User: The target is a bacterial TIGR00725 family protein.

Target sequence: MIIGVIGNSKCSEDIYNISYIVGKEIALSGNILINGGRSGAMEASAKGAYETGGLVIGILPWDKSEANLYIKIPIVAGFGECRNLTIVKSSDVIIAIGGGFGTLSEIAFALKFNIPIVEIDTWYLKSNSKPYPHIHKTEDPKEAVKLAIKLGKKDKGI

Starting nanobody sequence: EVQLVESGGGLVQPGRSLTLSCAASGFDIEYLAMGWYRQAPGKQRELVAAINVKGIKYADSVKGRFTISRDNAKNSIYLQMNSLRPEDTALYYCALGRYRSLIRGEEDVAYWGQGTQVTVSS

In silico complex, binder last:
């Protein structure tokens, strides 16, 4: 399946290491990683997957030259940060790792389109009605990938 | 594992030529950014030449004398150094960029070779 990995272009060393392990575990499971193809958490997850022999697709906002060297297949959206929607809608499941408002926007797209999401060290979202059933939280990158694979193969939610 | 192995350095007289080679392994370099840096004794390391799929860039001090090239079949880049001067004396490093855009500074370098010494002296 295609697993979207979402994270900021600038990140702490801890987030870098978590993202690397997520990328590694996706590749070990024989699944495809898709992300924004740039620096920070995107580079880290791509590196983890690439070094483990996995396929990594990057969706770049403007130009192939923005891609980090671990992206196997760079695809240019050509419409800037709106490419975040393309990443989310191309994914069977999303893993969101830390991040800022760009990450928050991608979480919102996943919820809007009923794409299951697993979160590590990122936003807590509440609704004045009730929480969306697609948000699952963990601190463990290996557990996150196992859960993401389970959610991506089955009915959305729970 | 990623490895960059430089060769072709040595001692030459002023006005002579040398060709440096950098053989890469662990990545197919065809669409990647690569370059040559050099560090003279007591100086900061400086970019000499950079290459990617879109173009080539040279430091002003070497324009017209040095030529960077890529051989995709050998997974290698080269630096042809003509009209060598004593101020070209340095340890020359091969560099693989973190991104596919032309290397601009050391922050853009993901992997370095060990370097090959070039000494230009009488």
């Amino acid at each position: 399946m295609i697993i979207g990995v979402i994270g900021n272009s600038k990140c702490s060393e801890d987030i870098y290491n978590i993202s690397y392990i997520v990328g590694k575990e996706i590749a070990l499971s024989g699944n495809i990683l898709i992300n924004g193809g740039r620096s920070g958490a995107m580079e880290a997850s791509a590196k983890g997957a690439y070094e483990t022999g996995g396929l990594v697709i990057g969706i770049l906002p403007w130009d192939k030259s923005e891609a980090n060297l671990y992206i196997k297949i760079p695809i240019v959206a050509g419409f800037g940060e709106c490419r975040n929607l393309t990443i989310v809608k191309s994914s069977d499941v999303i893993i969101a790792i830390g991040g800022g408002f760009g990450t928050l926007s991608e979480i919102a797209f996943a919820l809007k389109f009923n794409i299951p999401i697993v979160e590590i060290d990122t936003w807590y979202l509440k609704s004045n009605s009730k929480p969306y059933p697609h948000i699952h939280k963990t601190e463990d990158p290996k557990e996150a990938v196992k859960l993401a694979i389970k959610l991506g193969k089955k009915d959305k939610g729970i | 594992e990623v490895q960059l192995v430089e060769s072709g350095g040595g001692l030459v007289q002023p006005g002579r030529s040398l060709t440096l080679s950098c053989a890469a392994s662990g990545f197919d370099i065809e669409y990647l950014a690569m370059g040559w840096y050099r560090q003279a004794p007591g100086k900061q390391r400086e970019l000499v030449a950079a290459i990617n799929v879109k173009g080539i860039k040279y430091a002003d001090s070497v324009k017209g004398r040095f030529t960077i090239s890529r051989d995709n079949a050998k997974n290698s880049i080269y630096l042809q150094m003509n009209s060598l001067r004593p101020e070209d004396t340095a340890l020359y490093y091969c560099a693989l960029g973190r991104y596919r855009s032309l290397i601009r500074g050391e922050e853009d370098v993901a992997y370095w070779g060990q370097g090959t010494q070039v000494t230009v002296s009488s």

The structures and binding outcomes discussed here are all computed predictions, not measurements.

Numbering sequentially along each chain, what does Arg98Gln in the binder's CDR3 loop do?

Advisor: Predicted affinity falls sharply. Arg98 forms a salt bridge with Glu43 on a target helix, and its backbone hydrogen-bonds to that of target Leu69. Glutamine is shorter and neutral, and the variant has no reliable pose, plausibly because the charge pairing is gone. The starting design remains the template, the best design so far, on which each edit is made.

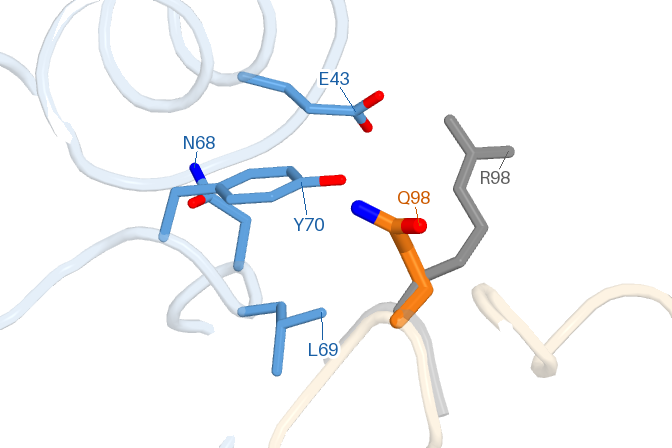
Arg98Gln is shown near target Glu43 and Leu69, with the old side chain gray, the new one orange and target residues blue. Throughout, dashed lines are the polar contacts of just the one model drawn; only those that persist from model to model count as bonds in the text.

User: What about Ala110Glu, further along CDR3?

Advisor: It scores far below the template. Ala110 only grazes target Leu69, and with glutamate the binder cannot be placed with confidence. A larger, charged group may be hard to accommodate beside that hydrophobic leucine.

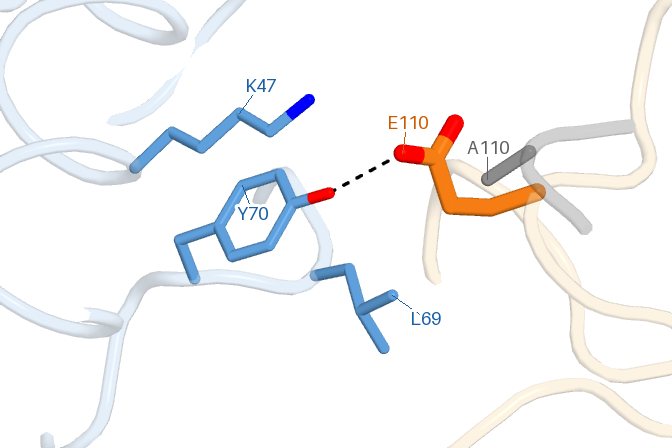
Ala110Glu is shown with target Lys47, Leu69 and Tyr70.

User: How does Lys57Asn in CDR2 fare?

Advisor: Predicted affinity is essentially unchanged. Neither lysine nor asparagine keeps a lasting contact with the target, which probably explains why removing the charge matters so little. The template keeps Lys57.

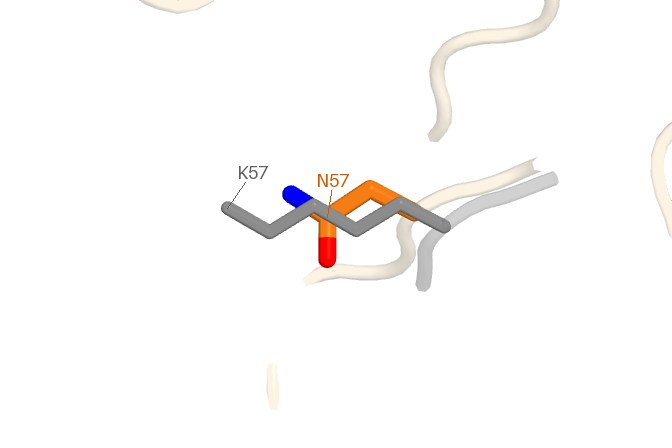
Lys57Asn is shown with no target residue near enough to draw.

User: What happens with Arg100His in CDR3?

Advisor: There is a large fall in predicted affinity. Arg100 lies against target Ser65 and Pro74, pairs its backbone with that of target Ala67, and hydrogen-bonds to the backbone of target Ile71. The histidine variant finds no convincing pose. Its short ring probably cannot match arginine's reach across this surface.

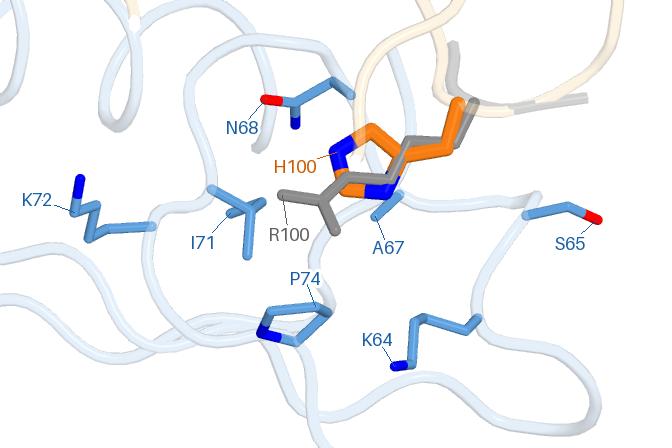
Arg100His appears with target Ser65, Ala67, Ile71 and Pro74.

User: And Arg98Gly?

Advisor: This step scores far below the template, with no dependable pose. Glycine removes the side chain that pairs with target Glu43. It also adds flexibility, which could unsettle the backbone hydrogen bond to target Leu69.

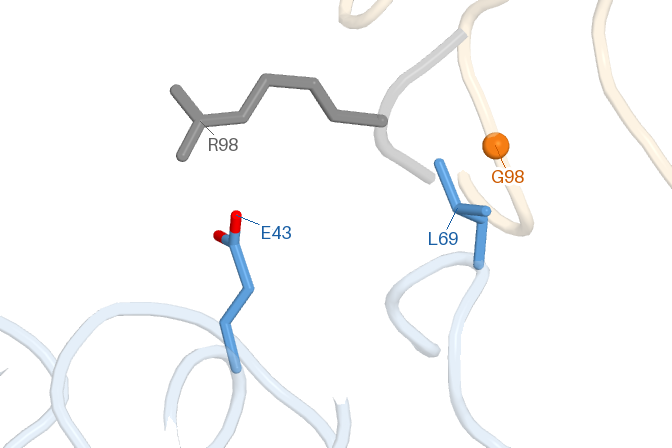
Arg98Gly is laid onto the template's pose beside target Glu43 and Leu69.

User: What does Ala110Met do?

Advisor: Predicted affinity falls steeply. Alanine's light touch on target Leu69 gives way to an uncertain placement of the whole binder. Methionine is uncharged, so size looks like the problem it shares with glutamate.

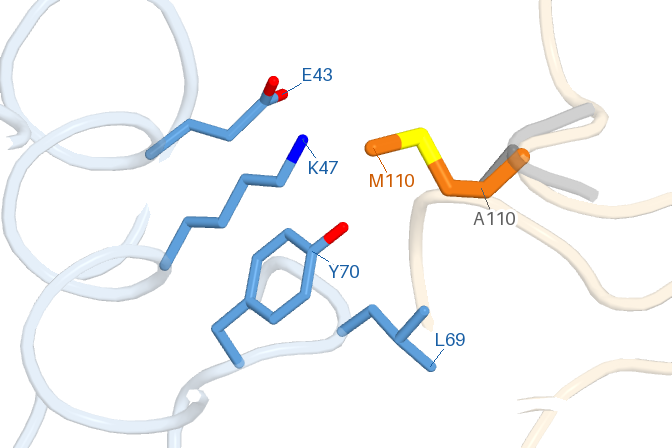
Ala110Met is drawn with target Glu43, Lys47, Leu69 and Tyr70.

User: How about Tyr99Leu in CDR3?

Advisor: The variant scores far below the template. Tyr99 rests against the target loop residues Ser39, Ala67 and Asn68 and hydrogen-bonds to target Glu43. Leucine yields no trustworthy pose. It lacks both the flat ring and the hydroxyl, and this step cannot separate those losses.

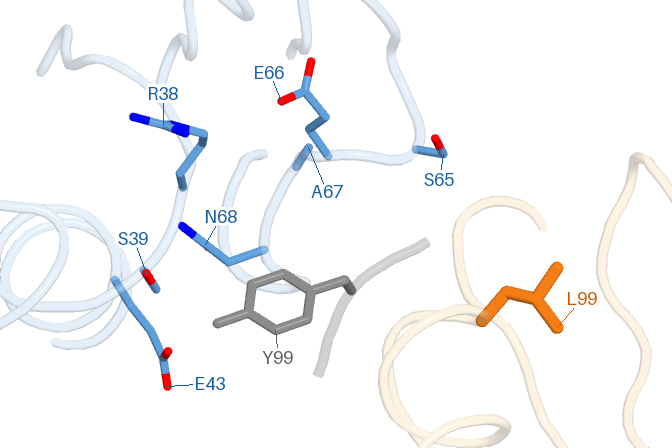
Tyr99Leu is overlaid on the template's pose near target Ser39, Glu43, Ala67 and Asn68.

User: In CDR1, what comes of Phe27Leu?

Advisor: Predicted affinity falls. Phe27 covers a hydrophobic patch formed by target Tyr50, Leu69 and Tyr70, and with leucine the pose becomes uncertain. Leucine is also hydrophobic, but probably offers the tyrosines less surface than an aromatic ring does.

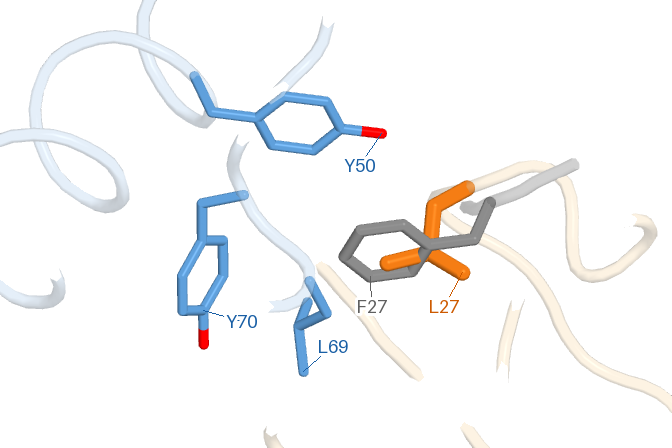
Phe27Leu is shown with target Tyr50, Leu69 and Tyr70.

User: What about Tyr111Lys, at the end of CDR3?

Advisor: It scores far below the template. Tyr111 leans on target Leu69 and hydrogen-bonds to target Tyr70, whereas the lysine variant has no well-defined placement. A flexible, charged chain seems a poor substitute for a ring that provides both packing and a precisely held hydroxyl.

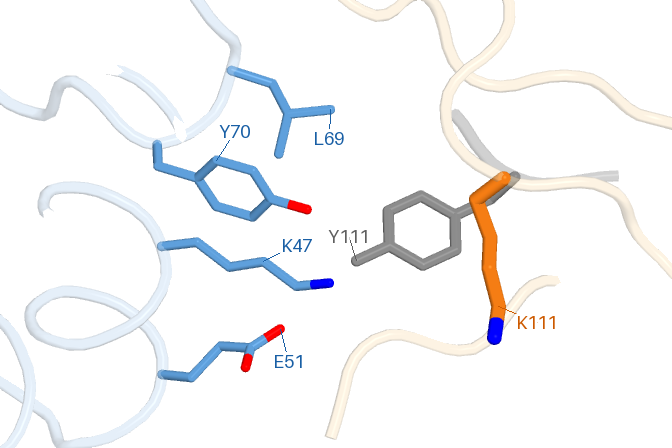
Tyr111Lys appears with target Lys47, Glu51, Leu69 and Tyr70.

User: How does Ala110Leu do?

Advisor: Predicted affinity falls a long way, and no reliable pose emerges. In principle, leucine could build on alanine's faint contact with target Leu69. Taken with glutamate and methionine, however, the result suggests there is room for only a small side chain.

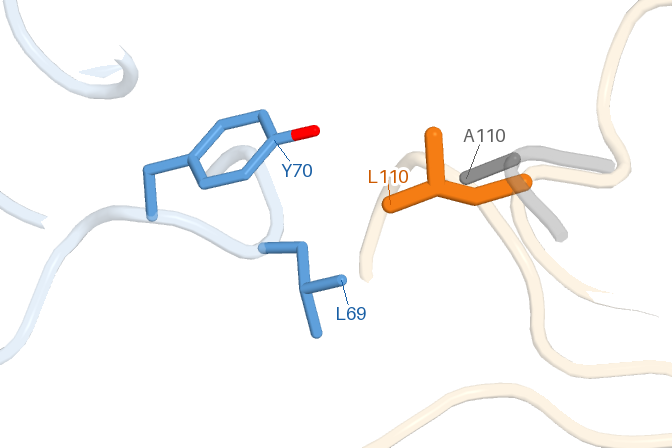
Ala110Leu is drawn beside target Leu69 and Tyr70.

User: What is the effect of Gly97Val in CDR3?

Advisor: The result is far below the template. Gly97 merely brushes target Leu69, and the valine variant cannot be placed reliably. So slight a contact does not explain the loss, though the loop may need glycine's small size or backbone freedom.

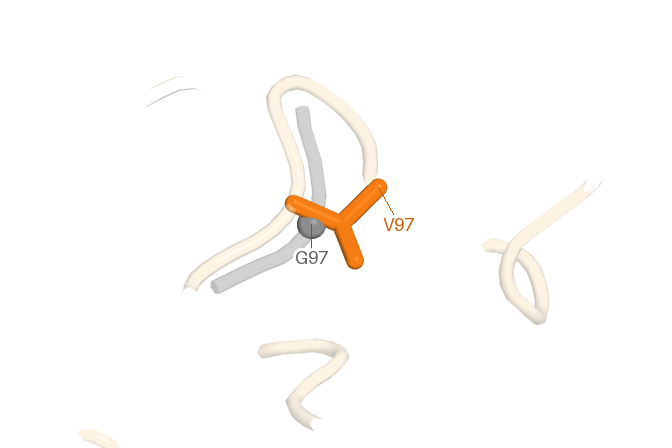
Gly97Val is shown without target residues, as none is close enough to draw.

User: And Ser101Arg, also in CDR3?

Advisor: Predicted affinity rises, and this variant becomes the template. Arginine keeps serine's backbone hydrogen bond to the backbone of target Ser65 and also packs against that residue, probably helped by its long chain. Elsewhere, binder Ala110 now settles against target Leu69, so a closer fit of the loop may contribute.

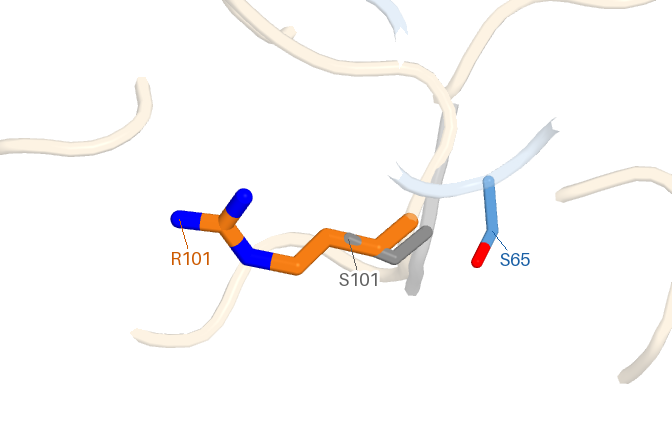
Ser101Arg is shown beside target Ser65.

User: With Arg101 in place, what does Tyr111His do?

Advisor: It scores below the new template. Tyrosine's packing on target Leu69 and hydrogen bond to target Tyr70 shrink to a glancing contact with Tyr70. Binder Leu96 and Ala110 also lose their packing against Leu69, and binder Gly26 loses its backbone hydrogen bond to target Tyr50. The larger ring may help seat these other residues.

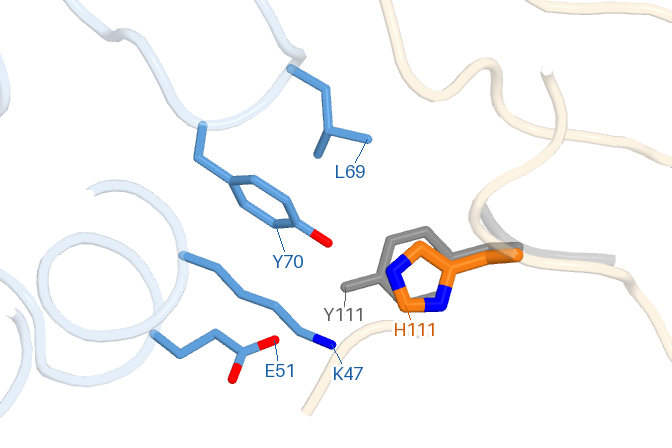
Tyr111His is drawn with target Lys47, Glu51, Leu69 and Tyr70.

User: What happens with Phe27Tyr?

Advisor: Predicted affinity falls. The ring still sits against target Tyr50, Leu69 and Tyr70, but the backbone of neighboring binder Gly26 no longer hydrogen-bonds to Tyr50. Making room for the added hydroxyl may shift CDR1 enough to break that bond.

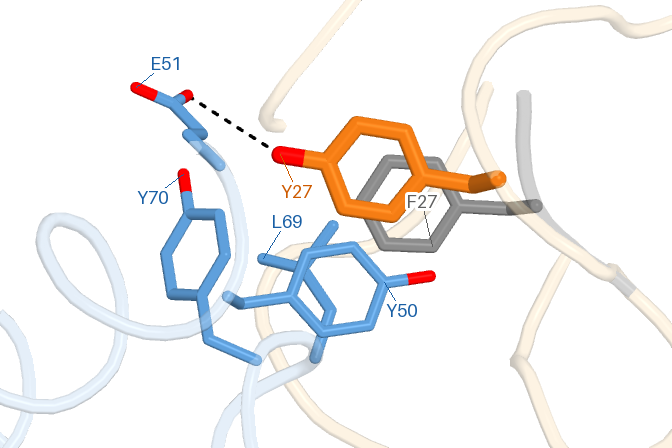
Phe27Tyr appears with target Tyr50, Glu51, Leu69 and Tyr70.

User: How does Tyr99Ser compare?

Advisor: It scores far below the template. Where tyrosine packs against target Ser39, Ala67 and Asn68, serine only skims the target stretch from Ser65 to Leu69. Binder Arg101 gains packing on target Glu66, while binder Ala110 loses its hold on Leu69. A small polar group apparently cannot fill the space the ring leaves.

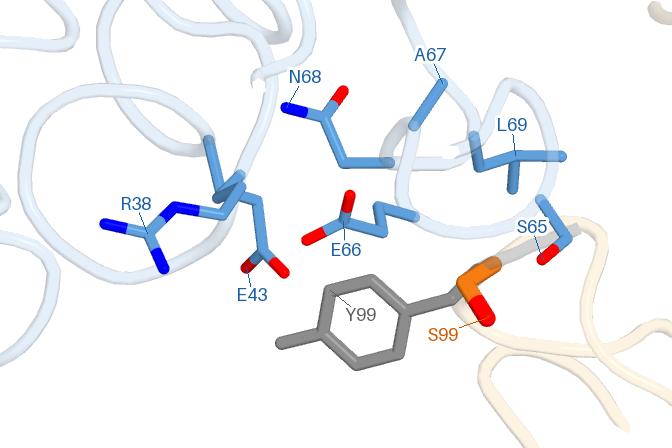
Tyr99Ser is shown with target Arg38, Glu43 and Ser65 through Leu69.

User: What about Arg100Ile?

Advisor: Predicted affinity falls heavily, and the pose is unresolved. In this template, Arg100 lies along target Ser65, Ala67 and Pro74 and hydrogen-bonds to the target backbone at Ala67 and Ile71. Isoleucine's short, branched side chain donates no hydrogen bonds, so hydrophobic bulk alone seems insufficient.

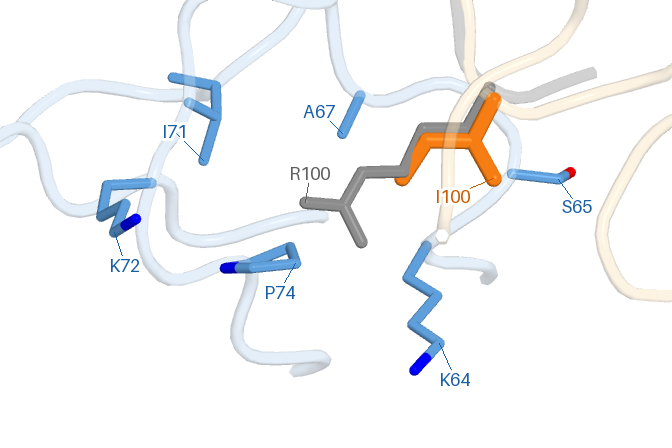
Arg100Ile is drawn with target Ser65, Ala67, Ile71 and Pro74.

User: And Arg100Ser?

Advisor: This also scores far below the template, without a credible pose. Serine can hydrogen-bond, but is probably too short to reach target Ile71 or cover target Pro74 as arginine does. Histidine, isoleucine and serine all give up both length and a stable positive charge, so either could matter.

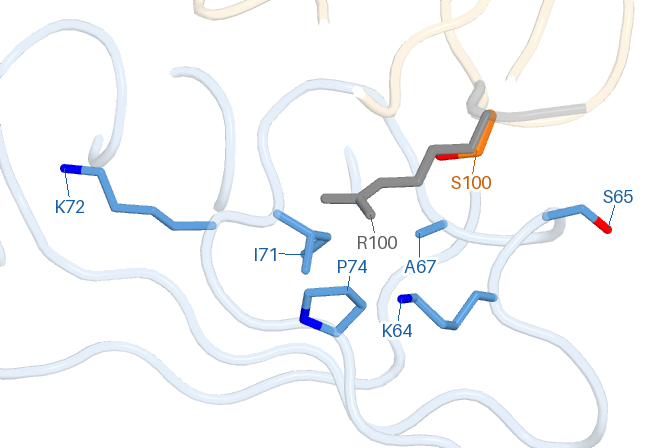
Arg100Ser appears with target Ser65, Ala67, Ile71 and Pro74.

User: What does Tyr99Phe do?

Advisor: It scores above the template and replaces it. Phenylalanine keeps the packing against target Ser39, Ala67 and Asn68. Tyrosine's original hydrogen bond to target Glu43 is already absent from the Arg101 template, so removing the hydroxyl may spare the cost of burying an unpaired polar group. The unchanged contacts do not themselves explain the gain.

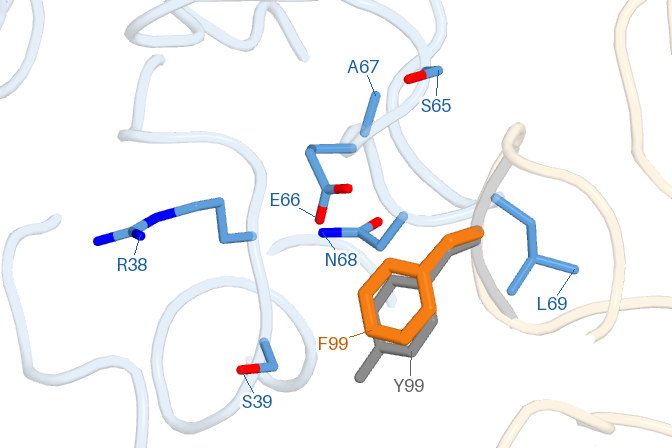
Tyr99Phe is shown with target Ser39, Ala67 and Asn68.

User: Which design is best overall?

Advisor: The one carrying Ser101Arg and Tyr99Phe. Its predicted affinity is far above that of the starting design, and its interface is modelled with moderate confidence.

Final sequence: EVQLVESGGGLVQPGRSLTLSCAASGFDIEYLAMGWYRQAPGKQRELVAAINVKGIKYADSVKGRFTISRDNAKNSIYLQMNSLRPEDTALYYCALGRFRRLIRGEEDVAYWGQGTQVTVSS

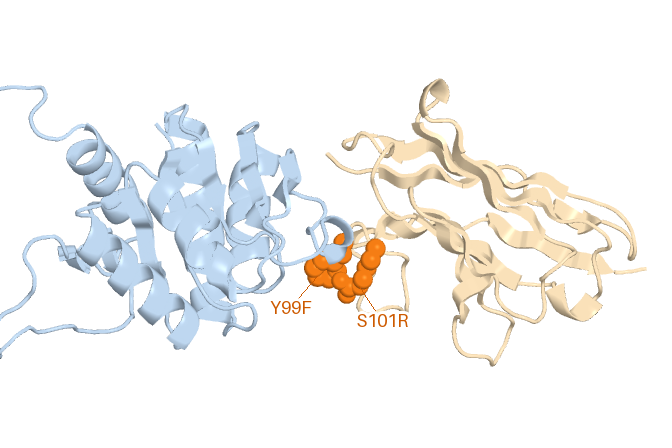
The whole final complex is shown with the target pale blue, the binder pale orange and the side chains from Tyr99Phe and Ser101Arg as orange spheres.

User: What does this target want from a binder?

Advisor: The predictions favor a CDR3 that pairs its backbone with target Ser65, Ala67 and Leu69. Along that binder loop, they favor arginine at 98 for the salt bridge to target Glu43, an aromatic ring at 99, preferably phenylalanine when Arg101 is present, arginine at 100 to reach target Ile71 and Pro74, and arginine at 101 to pack against target Ser65.

Around the target's Tyr50, Leu69 and Tyr70 patch, they favor binder Phe27 and Tyr111, with the Gly26 backbone hydrogen bond intact. Binder Leu32 and Leu96 also pack against target Leu69, and binder Lys54 forms a salt bridge with target Asp63, though no edit tests these.

The binder edits to avoid, as modelled, are enlarging Gly97 or Ala110, trading Arg98 or Arg100 for shorter residues, and removing the ring at 27, 99 or 111. Even swapping one ring for another needs care, since tyrosine at 27 and histidine at 111 both lower predicted affinity.